Minibinder designs against the RimM PRC barrel domain

The target is the PRC barrel domain of ribosome maturation factor RimM from Aliarcobacter butzleri.

Target sequence: KNEFFWFDLISCEVFENNLKLGTVKEIHRYPLNDYLEIITDSELVKKALPKNFLIPHIFDKFILNIDIENKRIDVINSFDI

Starting minibinder sequence: SSSSDDIIFLRFEARMYMSNLLKEFIKQGIDDEIIEILEELMFKDIFKDLDETIKKLEEVLEMLGDDDKELKKMVKNLIDALKKLQKN

Backbone model:
């Protein structure tokens, strides 16, 4: 894992089908995979959803695209939207 | 049905609780064997077979020790949320 690349993911905004899910806070290393910890978007928290959640850092299964320059990550298969 | 938006919200809720549960298990230093069960559930379409998902979470409850009372409560809450989905 490139330390510079990890640092670049922090603060990226996370979307699924143009719905903002939240912002990357941290990356966690688990036995099978790494996970992005997301601070849940305030509009979702208002609906009584958890203040944070995880998305597996797996390209083509959960991560569709990472755009470091624009601080944007597009995901799939997270909410079936 | 008038319930379609409710089902979407319940799925959203369950996925977020599942991921929050996994995060908390890691934070508490739970054995890797148990963590791997939760990670496998994260990879699956947990709504395709709710009975299997609930059965796996009940196995996690059995594997947790008496010192993991709060984690057990979190797992039970997730199971209850999934049972609501079974009724819809």
């Amino acid at each position: 894992k490139n330390e510079f690349f990890w640092f670049d993911l922090i603060s990226c905004e996370v979307f699924e089908n143009n719905l903002k899910l939240g912002t990357v806070k941290e990356i966690h290393r688990y036995p099978l995979n790494d996970y992005l910890e997301i601070i849940t978007d305030s509009e979702l928290v208002k609906k009584a959803l958890p203040k944070n959640f995880l998305i597996p850092h797996i390209f083509d299964k959960f991560i569709l695209n990472i755009d470091i320059e624009n601080k944007r990550i597009d995901v799939i298969n997270s909410f079936d939207i | 049905s008038s319930s379609s938006d409710d089902i979407i919200f319940l799925r959203f809720e369950a996925r977020m609780y599942m991921s929050n549960l996994l995060k908390e298990f890691i934070k508490q230093g739970i054995d890797d064997e148990i963590i791997e069960i939760l990670e496998e559930l994260m990879f699956k379409d947990i709504f395709k077979d709710l009975d299997e998902t609930i059965k796996k979470l009940e196995e996690v409850l059995e594997m947790l020790g008496d010192d993991d009372k709060e984690l057990k409560k979190m797992v039970k809450n997730l199971i209850d949320a999934l049972k609501k989905l079974q009724k819809n």

All structures and binding outcomes here are computed predictions, not measurements.

1. Following F12W in its first helix, the binder is predicted to hold the target far more tightly than the starting sequence does. Phe12 lies against target Leu44, Leu49 and Phe79; Trp12 trades Leu44 for Ile81 and adds a hydrogen bond to the Phe79 backbone. The indole probably suits this patch by combining a broad nonpolar face with a hydrogen-bond donor. This design becomes the parent sequence, on which changes are made until a better design replaces it.

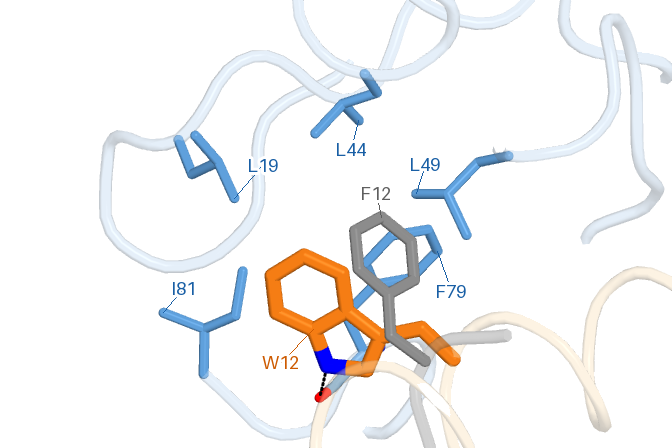
F12W, with the old side chain in gray, the new one in orange, and target Leu19, Leu44, Leu49, Phe79 and Ile81 in blue. Here and below, any dashes link polar atoms that lie close in one sampled model; the discussion ignores those that don't recur across predictions.

2. The modelled interface after K44N is plausibly as stable as before. Binder Lys44, on the second helix, has no lasting contact with the target, and asparagine only grazes target Lys61, so little seems to be at stake. The parent sequence stays.

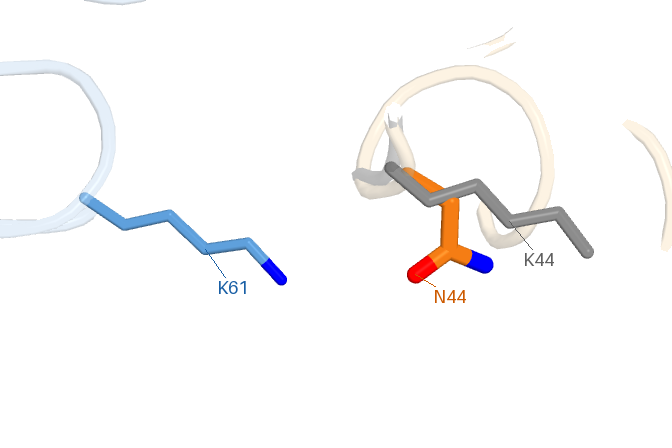
K44N beside target Lys61.

3. Introduced into the parent sequence, L22R produces a large predicted loss in binding. Leu22, on the binder's first helix, rests against target Tyr30 and Tyr35. With arginine the binder cannot be placed reliably, so the new contacts are unknown, but a long, charged side chain may fit poorly where leucine covers these rings. Leucine stays.

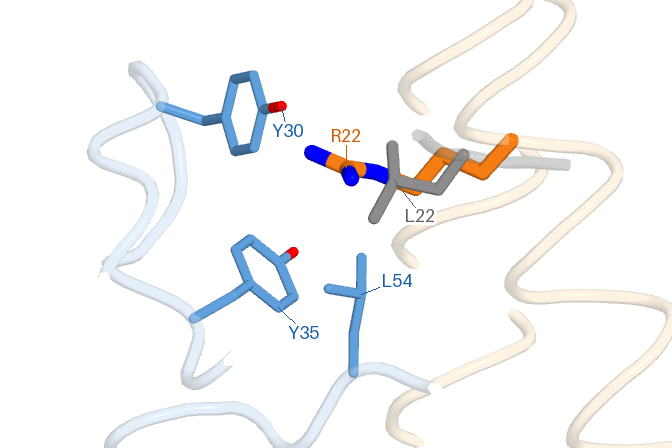
L22R with target Tyr30, Tyr35 and Leu54.

4. Following E36K, the binder is expected to bind about as tightly as the parent sequence. Glu36 on the second helix touches target Leu32, and lysine touches both Pro31 and Leu32. Tolerance of the charge reversal suggests that this contact uses the side chain's carbon stem. The change is not kept.

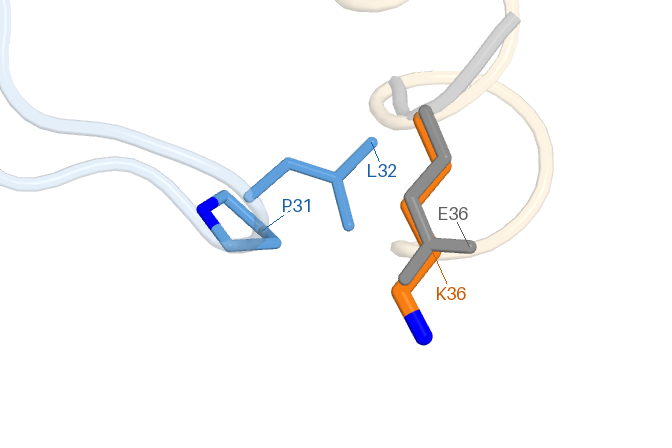
E36K with target Pro31 and Leu32.

5. The interface after F9V is predicted to be far less stable. Phe9, early in the binder's first helix, leans on target Lys47 and Leu49, whereas valine makes no persistent contact. Valine is also hydrophobic but apparently too short to reach, and the change is dropped.

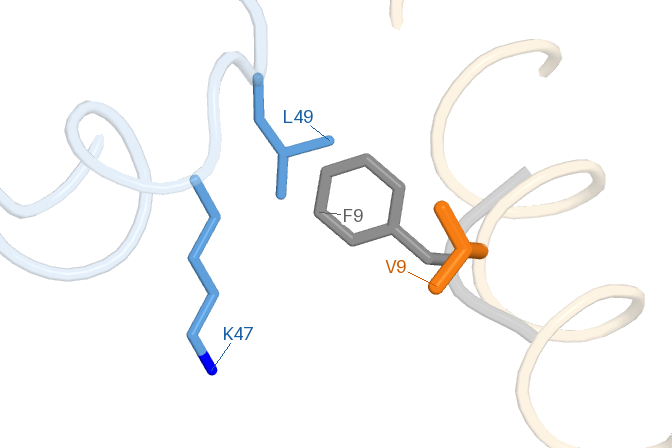
F9V with target Lys47 and Leu49.

6. In the parent sequence, K23F produces a large loss in computed binding. Lys23 on the first helix forms a salt bridge with target Glu37 and lies against Leu54. The new design gives no dependable model of the complex. A likely cause is that phenylalanine leaves the target carboxylate without its charged partner, and lysine is retained.

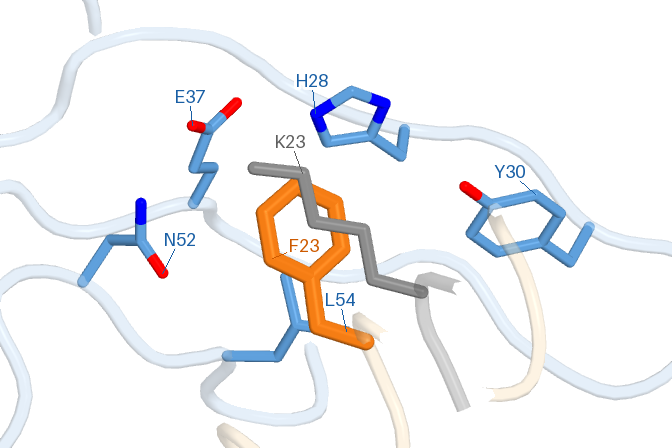
K23F with target His28, Tyr30, Glu37, Asn52 and Leu54.

7. Following E39W, the binder is predicted to bind much less tightly. Glu39 on the second helix nestles among target Tyr30, Pro31, Leu32 and Tyr35, hydrogen bonding to Tyr35 and the backbone of Leu32 and Asn33. With tryptophan the bound arrangement is uncertain. The bulky ring probably cannot fit this loop or accept its hydrogen bonds, and the change is discarded.

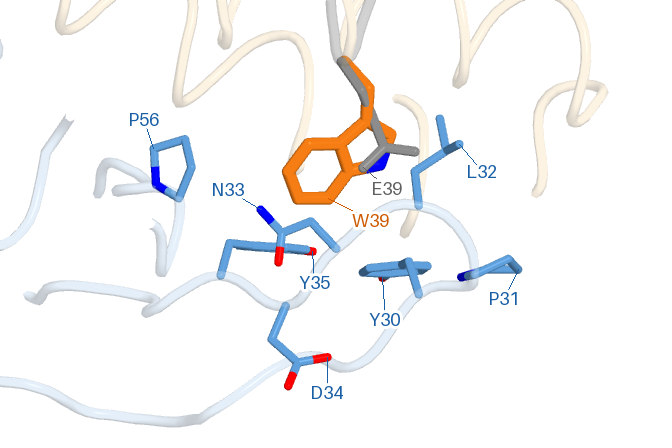
E39W with the target stretch from Tyr30 to Tyr35, and Pro56.

8. The modelled interface after Y17F is far less stable. Tyr17 on the first helix has no consistent contact in the parent sequence, while phenylalanine meets target Pro50. Elsewhere, binder Trp12 loses its hydrogen bond to target Phe79 and its contact with Ile81, and binder Arg15 loses its salt bridge to target Asp80. Those losses may account for the drop, though the contacts do not show why removing a hydroxyl causes them. Tyrosine stays.

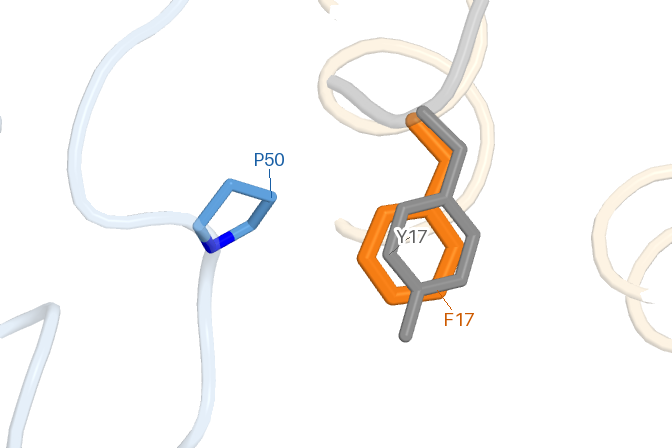
Y17F beside target Pro50.

9. Introduced together, W12M, E39Q, F43E and K44N produce a predicted gain in binding. Binder Met12 covers target Leu44, Leu49 and Phe79, giving up tryptophan's hydrogen bond and Ile81 contact. Binder Gln39 keeps the hydrogen bonds to the target backbone at Leu32 and Asn33, so these appear not to need a charge. On the same helix, Glu43 loses phenylalanine's contact with target Leu32 but still lies against Asn33, Tyr35, Pro56 and Ile58, and adds hydrogen bonds to Asn33 and Tyr35. Binder Asn44 now hydrogen bonds to target Lys61, although K44N alone is neutral in design 2. The added polar contacts may explain the gain, but no single change can be credited. All four enter the parent sequence.

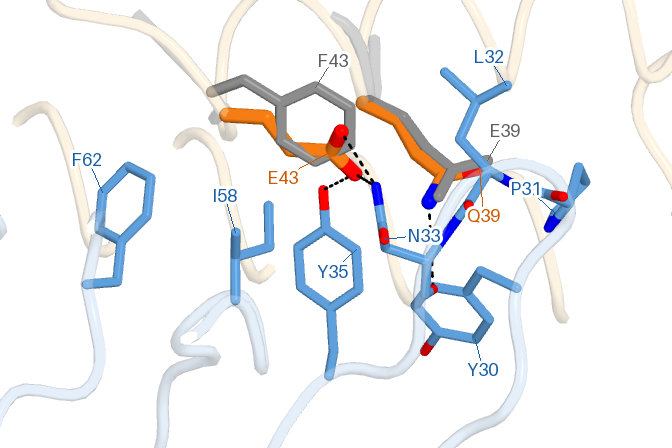
F43E and E39Q with target Tyr30, Pro31, Leu32, Asn33, Tyr35, Ile58 and Phe62.

10. Following M42H, the binder is expected to bind less tightly. Met42 on the second helix sits against target Tyr35. Histidine keeps that contact and adds target Pro56, while binder Arg11 loses a salt bridge to target Asp80. A rigid, polar ring may suit this spot less well than flexible methionine, which is retained.

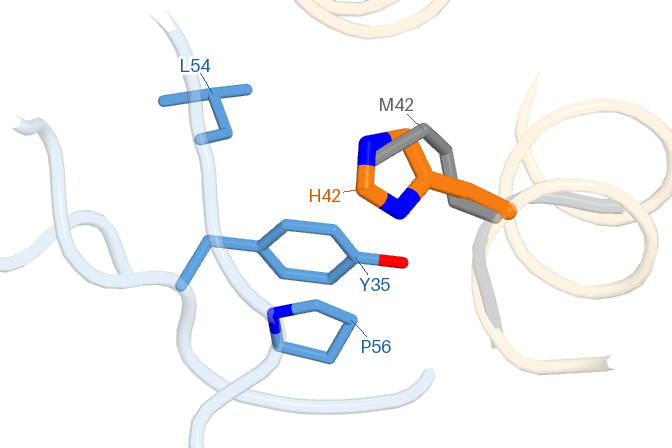
M42H with target Tyr35, Leu54 and Pro56.

11. The interface after R15W is predicted to be more stable. Arg15 on the first helix touches target Ser78 and Phe79 and hydrogen bonds to the Ser78 backbone. Tryptophan instead settles among target Phe53, Pro56, Phe62 and Phe79 and hydrogen bonds to the Leu54 backbone. It seems to fill an aromatic pocket that arginine leaves largely unused, while finding a partner for its ring NH. The change joins the parent sequence.

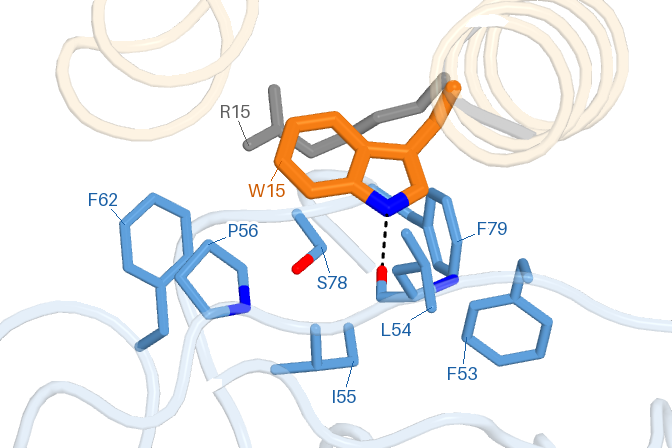
R15W with target Phe53, Leu54, Pro56, Phe62, Ser78 and Phe79.

12. Introduced into the parent sequence, D49N makes no net difference to predicted binding. Neither aspartate nor asparagine at this binder loop position keeps contact with the target, which probably explains the indifference. The change is not carried forward.

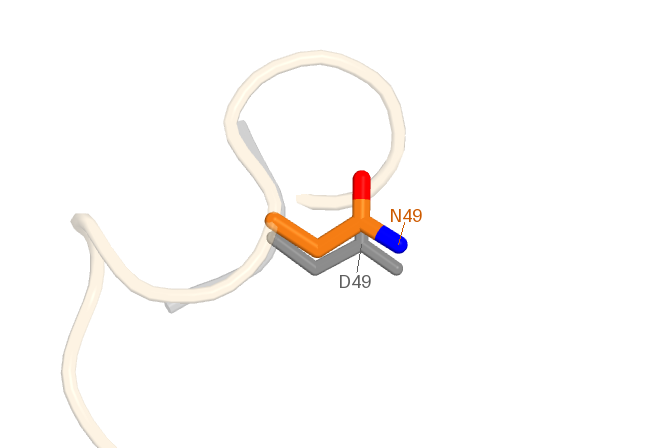
D49N, with no target residue near enough to be drawn.

13. Following E40D, computed binding is about as tight as in the parent sequence. Glu40 on the second helix lies against target Leu32, which the shorter aspartate only brushes. That contact evidently contributes little, and glutamate stays.

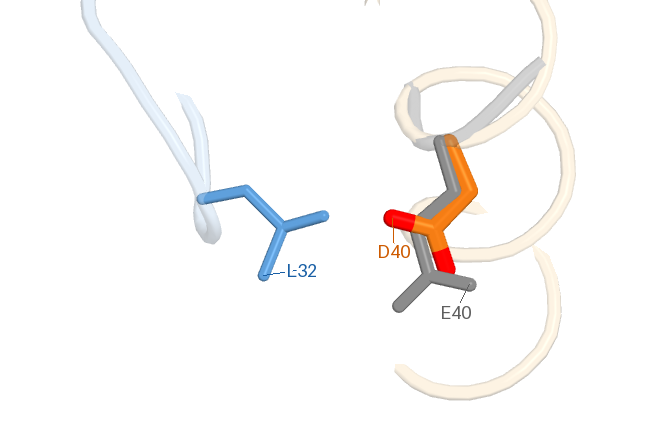
E40D beside target Leu32.

14. The modelled interface after L22E is less stable. Binder Leu22 now contacts target Tyr30, Tyr35 and Leu54. Glutamate keeps both tyrosines and hydrogen bonds to Tyr35 but loses Leu54, and binder Lys23 loses its hydrogen bond to target Asn52. The new bond probably does not repay the cost of putting a charge in a largely nonpolar site, a reading that also fits L22R. Leucine remains.

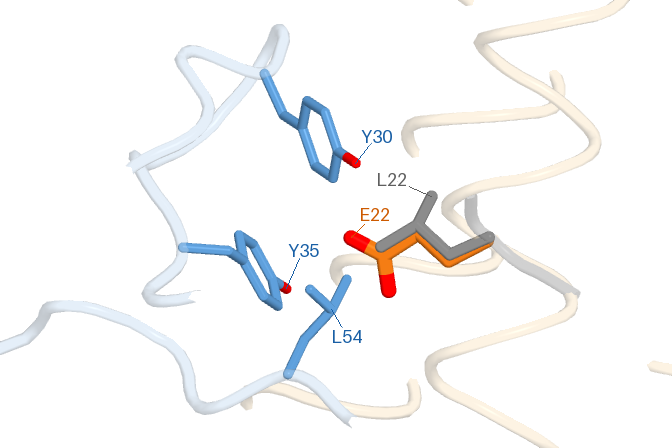
L22E with target Tyr30, Tyr35 and Leu54.

15. Made together, E13S, N20R, L22R and E36L produce a large predicted loss in binding. In the parent sequence, binder Glu13 only skims target Leu49, binder Asn20 skims target Pro50 and Asn52, and binder Glu36 rests on target Pro31 and Leu32. No trustworthy placement emerges for the new design. L22R is the main suspect, since it removes the leucine facing the target tyrosines and is damaging alone in design 3, but the others may contribute. None is kept.

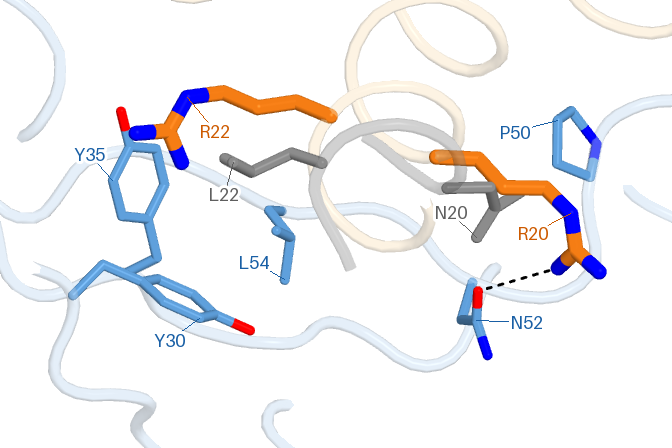
L22R and N20R with target Tyr30, Tyr35, Pro50, Asn52 and Leu54.

16. Following S19K, the binder is predicted to bind far less tightly. Ser19 on the first helix fits against target Phe53 and Leu54 and hydrogen bonds to the Leu54 backbone. Lysine exchanges that bond for a salt bridge with target Glu37 and a hydrogen bond to Asn52. Binder Trp15 also loses its bond to target Leu54 and its contact with Pro56. The new polar pairings apparently cannot replace a close fit to the target strand, so serine stays.

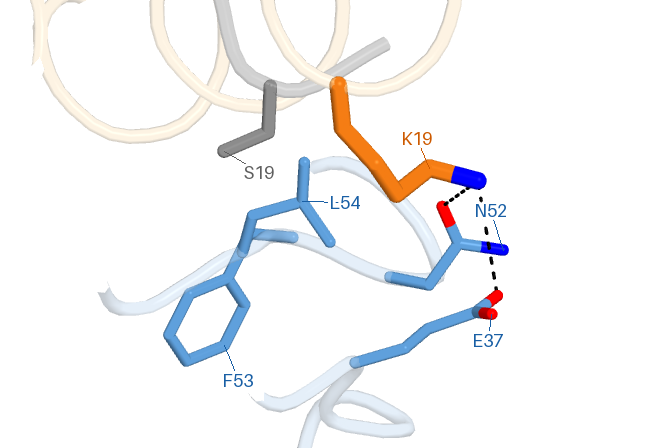
S19K with target Glu37, Asn52, Phe53 and Leu54.

17. The interface after R11E, S19A, N20S and M42I is computed to be far less stable. Binder positions 11 and 20 make at most glancing contact before or after, and binder Ile42 keeps target Tyr35 while adding Pro56. Binder Ala19 still touches target Leu54, but both it and binder Trp15 now lack the hydrogen bond to that backbone. The parallel with S19K points to the missing serine hydroxyl, although this design does not isolate it. The parent sequence stands.

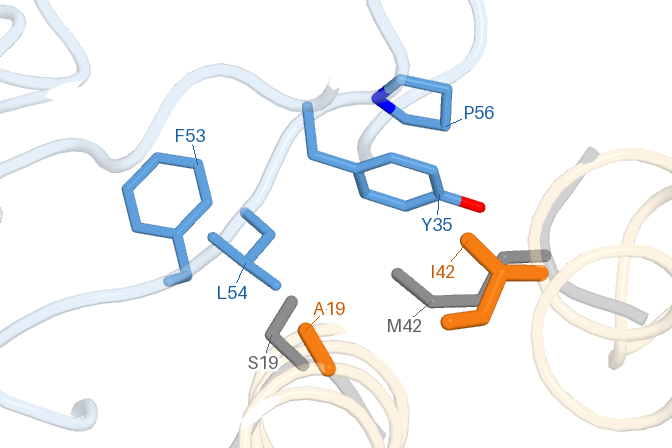
M42I and S19A with target Tyr35, Phe53, Leu54 and Pro56.

18. Introduced into the parent sequence, I26K leaves predicted binding about the same. At this first-helix position, isoleucine and lysine both lie against target Tyr30, with lysine's methylene chain presumably standing in for the branched side chain. Binder Trp15 picks up contacts with target Ile55 and Ser78 without evident benefit, and the change is not adopted.

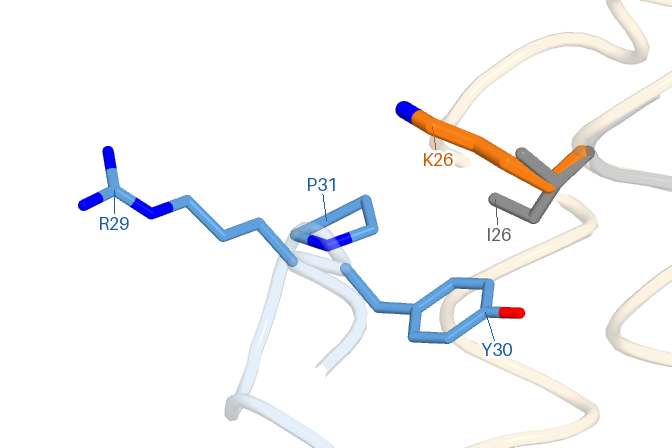
I26K with target Arg29, Tyr30 and Pro31.

19. Following F9Y, the binder is expected to bind about as tightly as the parent sequence. Tyrosine preserves the ring's contacts with target Lys47 and Leu49 and adds a hydrogen bond to the Lys47 backbone. Taken with F9V, this suggests that the ring's reach matters and the hydroxyl adds little. Phenylalanine stays.

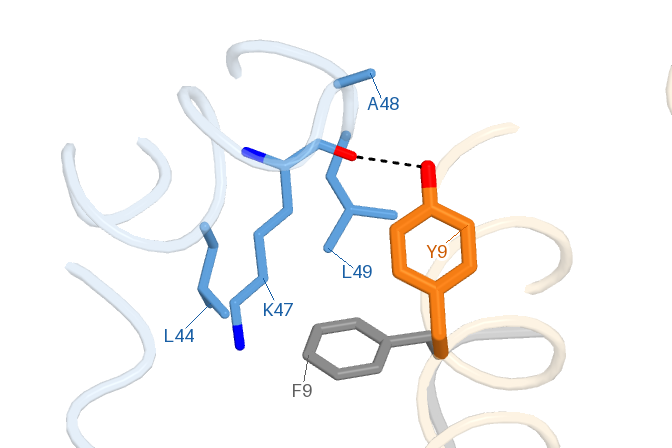
F9Y with target Leu44, Lys47, Ala48 and Leu49.

The best overall is design 11, which is predicted to bind far better than the starting sequence and differs from it by F12M, R15W, E39Q, F43E and K44N.

Final sequence: SSSSDDIIFLRMEAWMYMSNLLKEFIKQGIDDEIIEILQELMENDIFKDLDETIKKLEEVLEMLGDDDKELKKMVKNLIDALKKLQKN

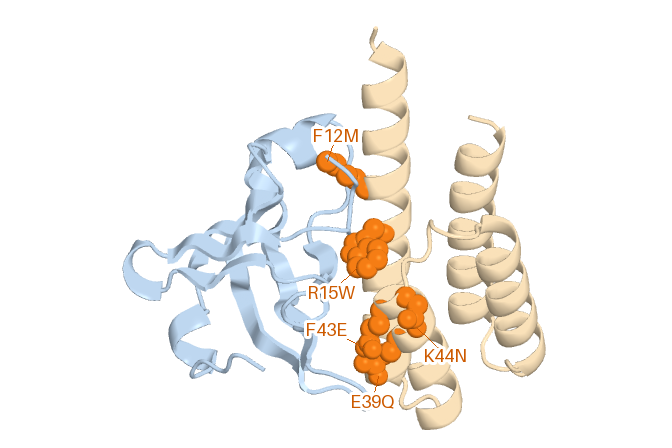
The final complex, with the target in pale blue, the binder in pale orange and the side chains that differ from the start as orange spheres.

On the binder's first helix, the predictions favor an aromatic ring at position 9 for target Lys47 and Leu49, a large nonpolar residue such as methionine or tryptophan at 12 for target Leu49 and Phe79, and tryptophan at 15 for the target pocket around Phe53 and Phe62. They favor serine at 19, which joins Trp15 in hydrogen bonding to the target's Leu54 backbone, leucine at 22 against target Tyr30 and Tyr35, and lysine at 23 opposite target Glu37.

On the second helix, they favor glutamine or glutamate at 39 for the target backbone at Leu32 and Asn33, and methionine at 42 against target Tyr35. Binder Glu43 and Asn44 offer hydrogen bonds to target Asn33, Tyr35 and Lys61, though their support comes only from a combined change. Binder positions 26, 36, 40 and 49 tolerate the single changes tried. The predictions argue against a short side chain at 9, a long one at 19, either charge at 22, a bulky aromatic at 23 or 39, histidine at 42 and, for unclear reasons, removal of the binder's Tyr17 hydroxyl.